Side-chain swaps in a nanobody against the phosphocarrier protein HPr

The surface covered by this nanobody ran along the edge of the β-sheet of bacterial HPr and onto a neighbouring helix, mixing acidic side chains with hydrophobic patches. The structures and binding effects here are presumably sensible estimates, but all were computed and none measured.

Target: MREEQVTIKDEFGMHLRSIMSLVEVAKSFKSEIVVQFGDEIADGKSPWALLALGIIAGSKITLRAEGDDENEAMAKLLQLAENNFIRPEESPK

Starting nanobody: QVQLVESGGGLVQPGRSLRLSCAASGYTFRFLTMAWYRQAPGKQRELVASISFEGSTDYADSVKGRFTISRDNGKNTVYLQMNSLKPEDTAVYYCNVGRLFYWGQGTQVTVSS

Here is the predicted structure of the unmutated complex.
Amino acid sequence: MREEQVTIKDEFGMHLRSIMSLVEVAKSFKSEIVVQFGDEIADGKSPWALLALGIIAGSKITLRAEGDDENEAMAKLLQLAENNFIRPEESPK
Amino acid sequence: QVQLVESGGGLVQPGRSLRLSCAASGYTFRFLTMAWYRQAPGKQRELVASISFEGSTDYADSVKGRFTISRDNGKNTVYLQMNSLKPEDTAVYYCNVGRLFYWGQGTQVTVSS
């Protein structure tokens, strides 16, 4: 299992774009992904579960990944979070 | 600290019913998939039933029509109603939250004459 804490810097918290970007990345991996906010944990592959968490600006959230590709999944999720949940779709590798 | 505590297992005769309960604590799990797995002696652990955040259910073919999974988010609890029990249902039943993440210690179900 991999576990990392990130801070949500967007002044409006996690909104639909940020949530959909997280979900899209999470779904590209076989690992299970969960997001903890406070005393609640949500499925990181469910847009509705993440929206229902109500993550606000400046919050710390915990990302957890469990599975065979957990290291790759966490690396990608941390990169996404560092880039304010904006996917670098046109960035060359 | 996450704790999942199963209850409701026991020894029953074929054709009878049991209801398993799993109370979760440490975190609120209303936004995660909850499930029941089972493991018979000498066999791998297998999914029995799952229920999503939205209430969508899935069942192993061997239990469809006999078992019903449900959840009570107010009690942070998941249930398994097991009807028409067969000797083949004999196993340790494990509560699960978050697919790979959180597991209970298991409760024994034995179906025998």

Numbering is sequential along each chain rather than by an antibody scheme. Swaps always refer to the binder. Each candidate was built on and compared with the best so far, called the working design.

1. Y27L/F31L/R99I gave a large predicted loss. In CDR1, Y27 had rested against target Q36, D39 and I41, and F31 against a patch including A42, A49, A52 and L53. In CDR3, R99 had formed a salt bridge with target E32. The candidate could not be placed reliably, leaving its new contacts unknown.

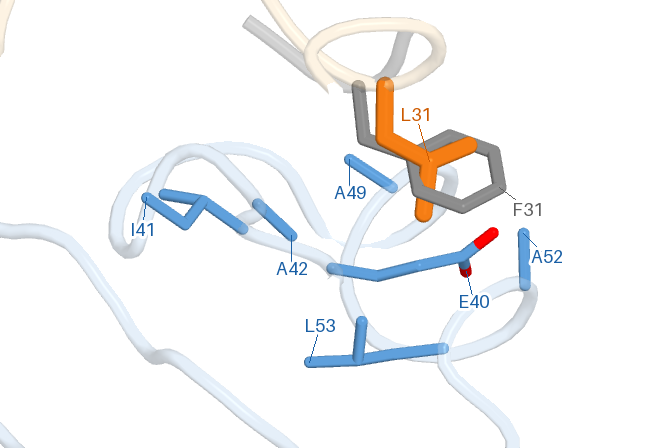
F31L near target A42, A49, A52 and L53, with the old side chain gray, the new one orange and target residues blue. Here and below, any dashes link polar atoms that lie close in one sampled model; the text counts only contacts that most of the models share.

2. Y27F/L32I/Y102F came out as a predicted loss, with an uncertain binding position. Both tyrosines lost their hydroxyls, including Y102 of CDR3, which had grazed target I41 and R64. L32 in CDR1 had fitted against target V34, I41, A42 and D43, where isoleucine's earlier branching may be awkward.

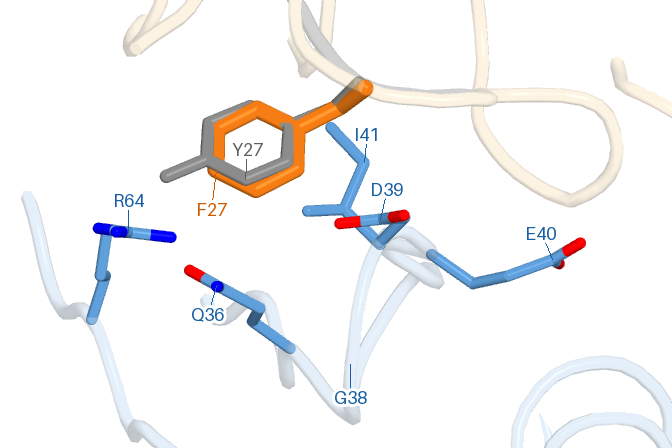
Y27F beside target Q36, D39 and I41.

3. For F53N/R99I, the predicted loss was large. The swaps removed a CDR2 ring lying against target W48 and A49, along with the charge paired with target E32. No dependable complex emerged to show which mattered.

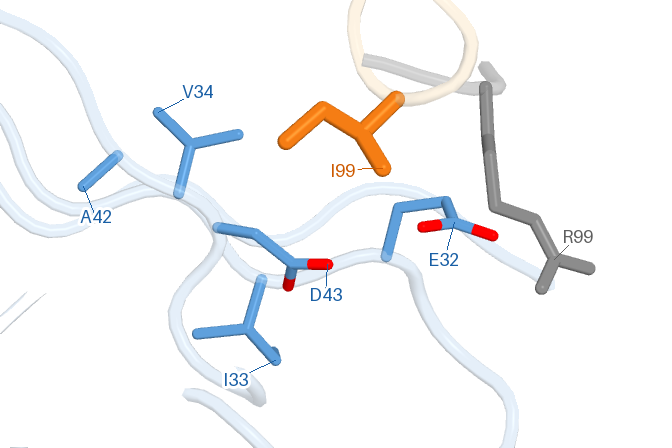
R99I near target E32 and D43.

4. Y27L/F53N/L100K produced a predicted gain and became the working design. L27 kept the tyrosine's partners, while N53 only brushed target A49. K100 in CDR3 lay against target E32 and E66 as leucine had, plausibly suiting those acids better, though no salt bridge appeared. Binder T28 added a hydrogen bond to the target D39 backbone, and F31 reached target I41. No swap could be credited alone.

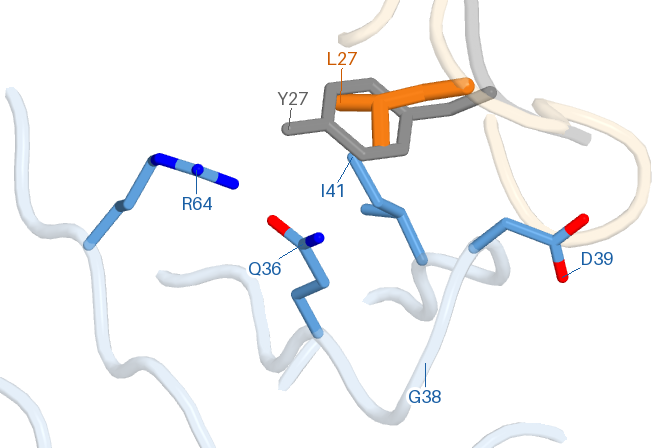
Y27L beside target Q36, D39 and I41.

5. R30K/F31W/L32Y led to a large predicted loss. R30 in CDR1 had a salt bridge with target E40, which lysine could in principle retain. The bigger rings at 31 and 32 may have crowded the interface, but the model found no convincing placement.

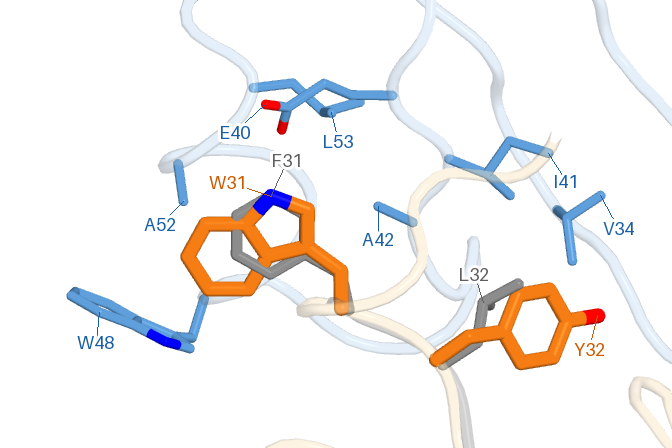
F31W/L32Y overlaid on the earlier design's pose, near target V34, I41, A42 and L53.

6. With F31Y/L32A/Y102F came a large predicted loss and an unresolved binding position. The swaps brought a hydroxyl to a hydrophobic patch, trimmed the leucine covering target V34 and I41, and removed the group through which Y102 now hydrogen-bonded to target R64. Each could have been costly.

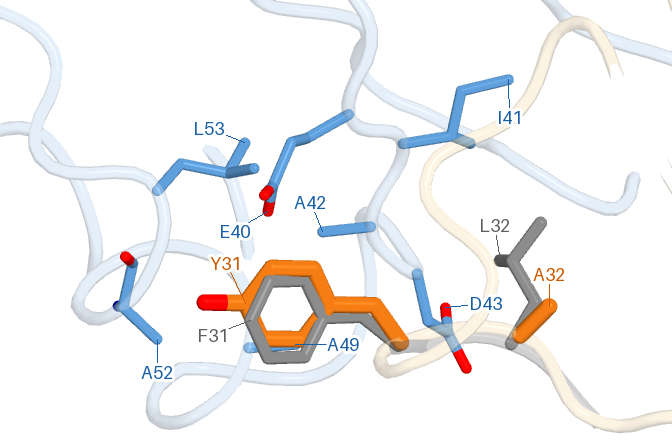
F31Y/L32A overlaid on the earlier design's pose, near target I41, A42, A49 and L53.

7. T28R/F29V brought a large predicted gain, and both CDR1 swaps were carried forward. R28 preserved the backbone-to-backbone hydrogen bonds with target D39 and I41 and added a salt bridge to E40. V29, like the phenylalanine, only skimmed target I41. Threonine's extra bond to target D39, the F31 contact with I41 and the Y102 bond to R64 disappeared. The new charge pair is a plausible explanation, though it was not isolated.

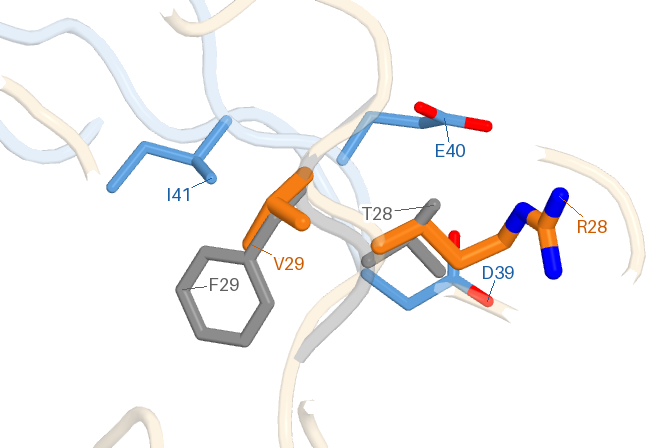
T28R/F29V alongside target D39, E40 and I41.

8. L27W/F31W/L32Y resulted in a large predicted loss, without a trustworthy pose. All three CDR1 side chains grew where they already met the target, around I41 and A42. Crowding would fit both this result and candidate 5.

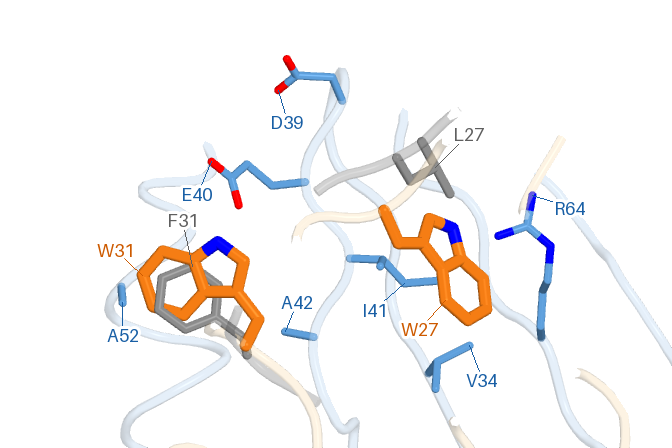
F31W/L27W overlaid on the earlier design's pose, near target D39, I41, A42 and A52.

9. The predicted loss from L27V/G98A/F101L was large. In CDR3, G98 had made only glancing contact with target E32, whereas F101 spread over M1, E32, I33, V34, R64, A65 and E66. Leucine may not cover that broad site, although no reliable structure was available to check.

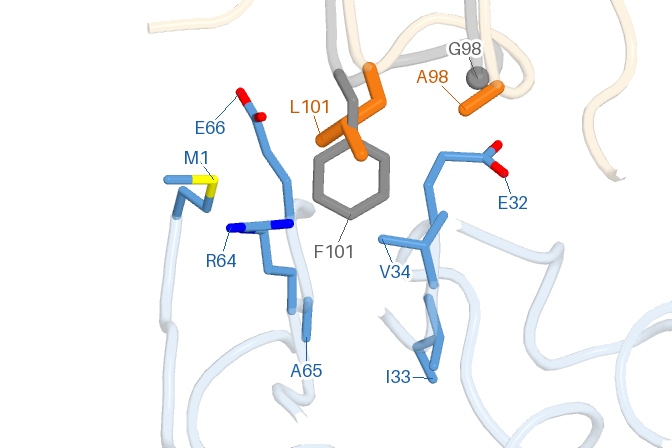
F101L/G98A near target M1, E32, V34, R64 and E66.

10. F31L/R99I registered a large predicted loss. L31 kept the ring's partners and also touched target E40. I99 still met target E32 but gave up arginine's salt bridges to E32 and, in this design, D43. Binder E54 in CDR2 settled against target W48, while L27 left Q36 and D39, and R28 lost its backbone bond to I41. CDR1 seems to have loosened its hold on the sheet edge.

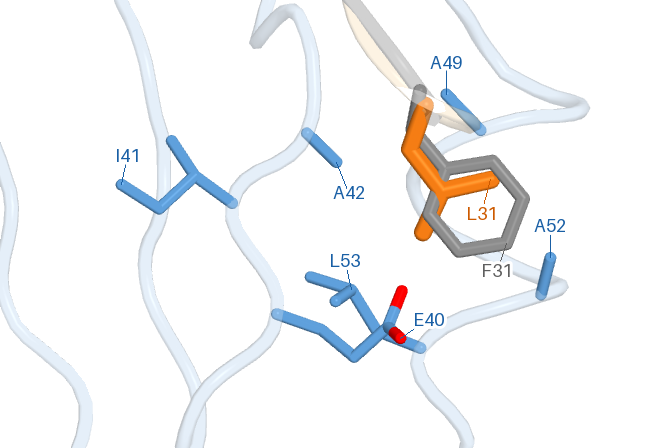
F31L near target E40, A42, A49, A52 and L53.

11. K100R/F101V showed a large predicted loss, and its position on HPr was unclear. Arginine preserved the charge beside target E32 and E66, so suspicion falls more on the small valine replacing the broad F101 ring.

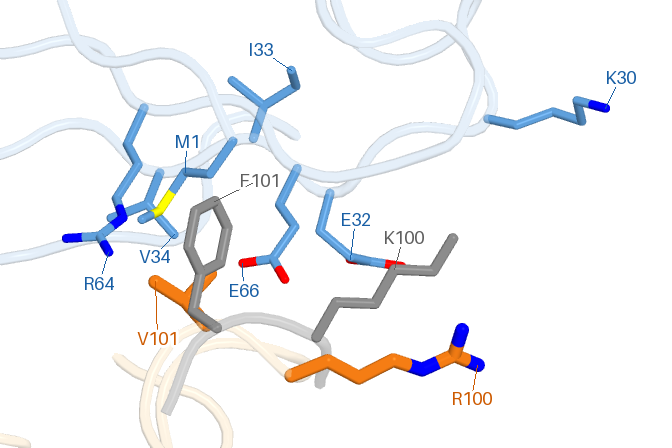
F101V/K100R near target E32, V34, R64 and E66.

12. L27S/E54N/R99P amounted to a large predicted loss. S27 retained target I41 but no longer reached Q36 or D39, and N54 lost the faint contact with target W48. P99 touched target E32 without either salt bridge, and proline may also have constrained CDR3.

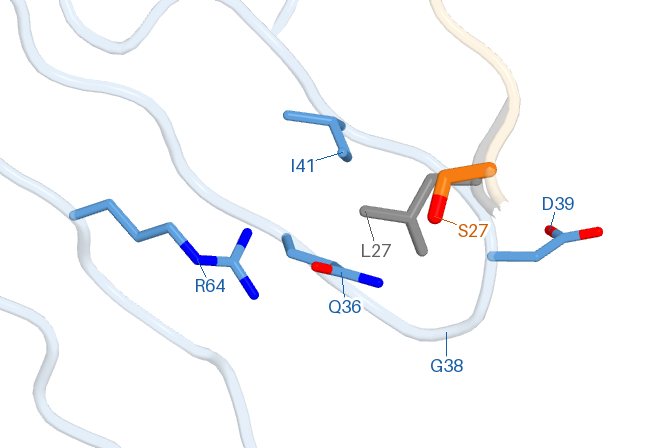
L27S beside target Q36, D39 and I41.

13. For V29L/E54D/K100R, the model predicted a large loss. L29 still only grazed target I41, and D54 had no stable contact with W48. R100 kept target E32 and E66 and extended to G67. These modest changes did not explain the drop.

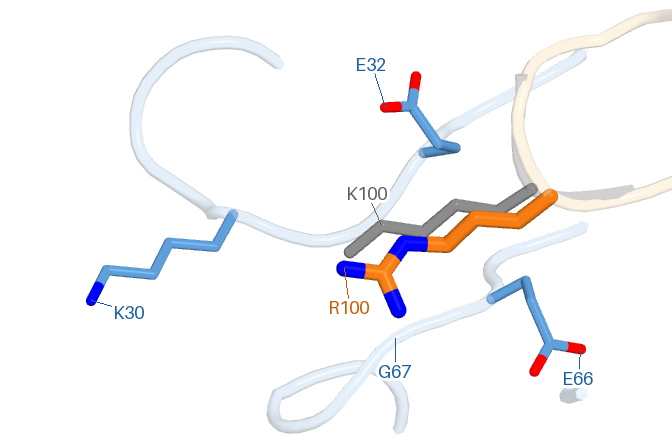
K100R near target K30, E32, E66 and G67.

14. G98V/R99M/F101L yielded a large predicted loss. CDR3 exchanged a flexible glycine for a branched residue and lost both its charge pairs with target E32 and D43 and the ring over V34. The complex was too uncertain to separate these effects.

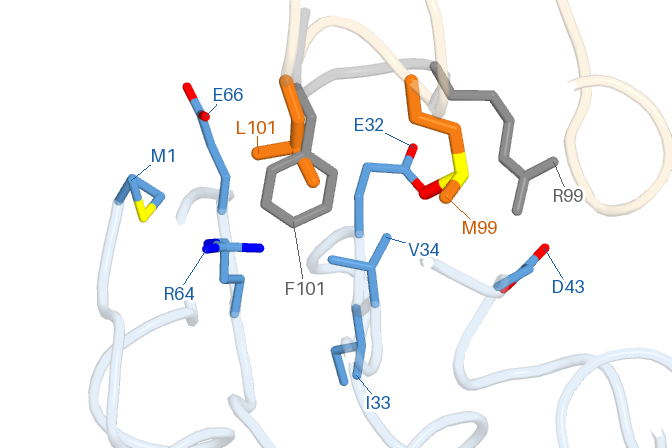
F101L/R99M near target E32, V34, D43 and R64.

15. L27A/R28Y/F101Y ended in a large predicted loss, with no credible placement. Alanine shortened the side chain facing target Q36 and D39, and Y28 could not form a salt bridge with E40. Y101 kept a ring, but its hydroxyl may have been hard to accommodate.

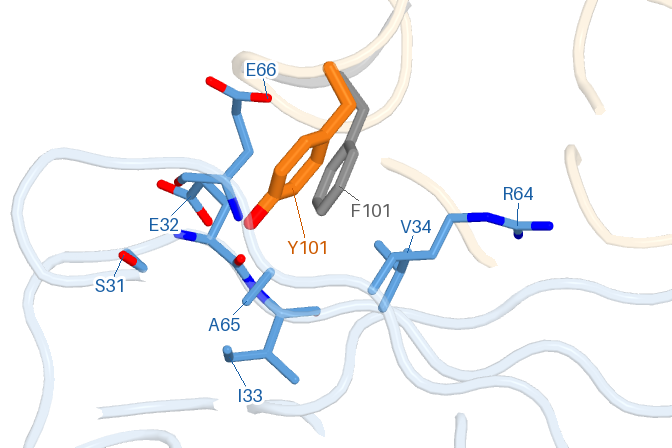
F101Y overlaid on the earlier design's pose, near target E32, V34, R64 and E66.

16. A large predicted loss followed R28Q/L32I/F101M. Q28 kept the backbone bonds but not the bridge to target E40. I32 gained target V34 while leaving A42 and D43, and M101 missed target I33 and A65. Binder K100 also lost target E66, although Y102 regained its bond to R64. Both loops apparently fitted less completely.

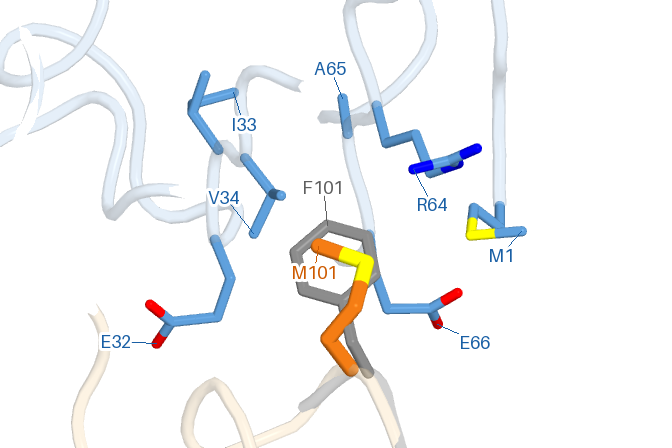
F101M among target M1, E32, I33, V34, R64, A65 and E66.

17. F31G/L32F/Y102S returned a large predicted loss and no settled pose. Glycine removed the side chain covering target A49, A52 and L53. Meanwhile position 32 grew and position 102 shrank beside target I41, so both gaps and crowding were possible.

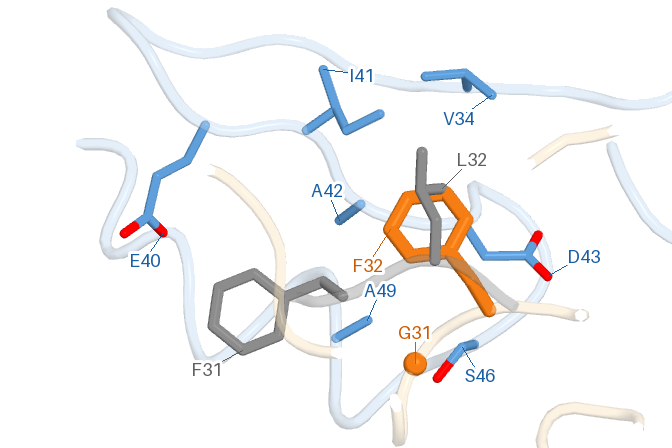
F31G/L32F near target V34, I41, A42 and A49.

18. F31L/M34K/R99I delivered a predicted gain and became the working design. L31 kept the hydrophobic patch and the backbone bond to target D43, I99 touched E32 without salt bridges, and binder L32 regained target V34. Only M34K in CDR1 distinguished this from candidate 10, so it made the difference in this background. Neither methionine nor lysine contacted the target steadily. An indirect effect on loop shape or overall charge is possible, but the contacts did not reveal one.

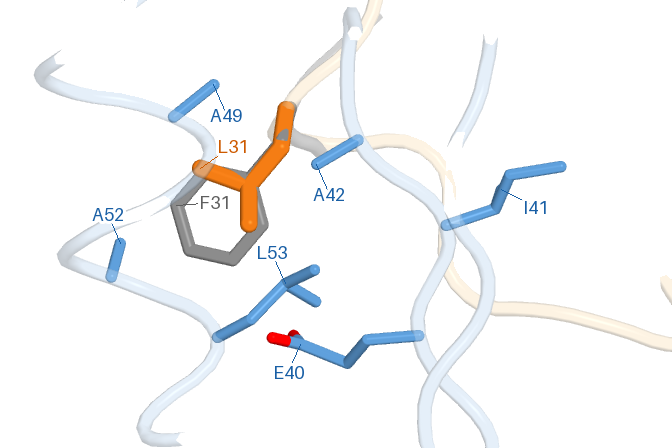
F31L near target I41, A42, A49, A52 and L53.

19. L27Y/K100R gave a predicted loss. Y27 met target Q36, D39 and I41, and R100 met E32 and E66, just as their predecessors had. The larger side chains found no new partners, and the contacts left the loss unexplained.

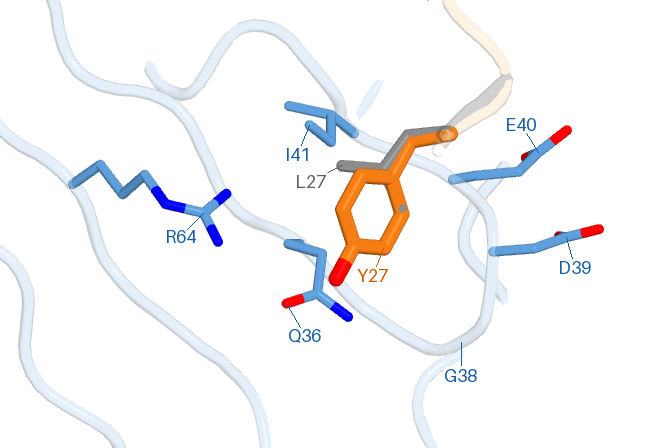
L27Y beside target Q36, D39 and I41.

Candidate 18 was the best overall, with a confidently modelled interface and a large predicted gain over the start. It carried Y27L/T28R/F29V/F31L/M34K/F53N/R99I/L100K.

Final nanobody: QVQLVESGGGLVQPGRSLRLSCAASGLRVRLLTKAWYRQAPGKQRELVASISNEGSTDYADSVKGRFTISRDNGKNTVYLQMNSLKPEDTAVYYCNVGIKFYWGQGTQVTVSS

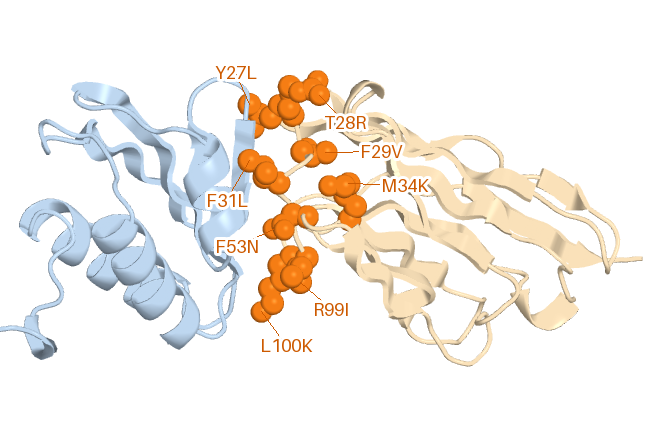
The final complex, with the target pale blue, the binder pale orange and the side chains differing from the start as orange spheres.

On this target, the predictions favor a CDR1 that pairs its backbone with the sheet edge, through binder position 28 to target D39 and I41 and position 31 to D43. They favor leucine at 27 beside target Q36 and I41, leucine at 32 over V34 and A42, and leucine or phenylalanine at 31 against A49, A52 and L53. In CDR3, they favor phenylalanine at 101 across the site around target V34 and R64, with Y102 beside I41.

Positive side chains appear to suit the surrounding acids: binder R28 and R30 near target D39 and E40, and K100 near E32 and E66. In the final model, R30 held the salt bridge to target E40 and R28 no longer did, while binder N53 hydrogen-bonded to target S46. Isoleucine at 99, like leucine at 31, was favored only together with K34.

The predictions argue against replacing binder L32 or F101, putting tryptophan, tyrosine or glycine at 31, using a very small residue or tryptophan at 27, and choosing arginine at 100. All of these were tried alongside other swaps, so each warning remains an inference.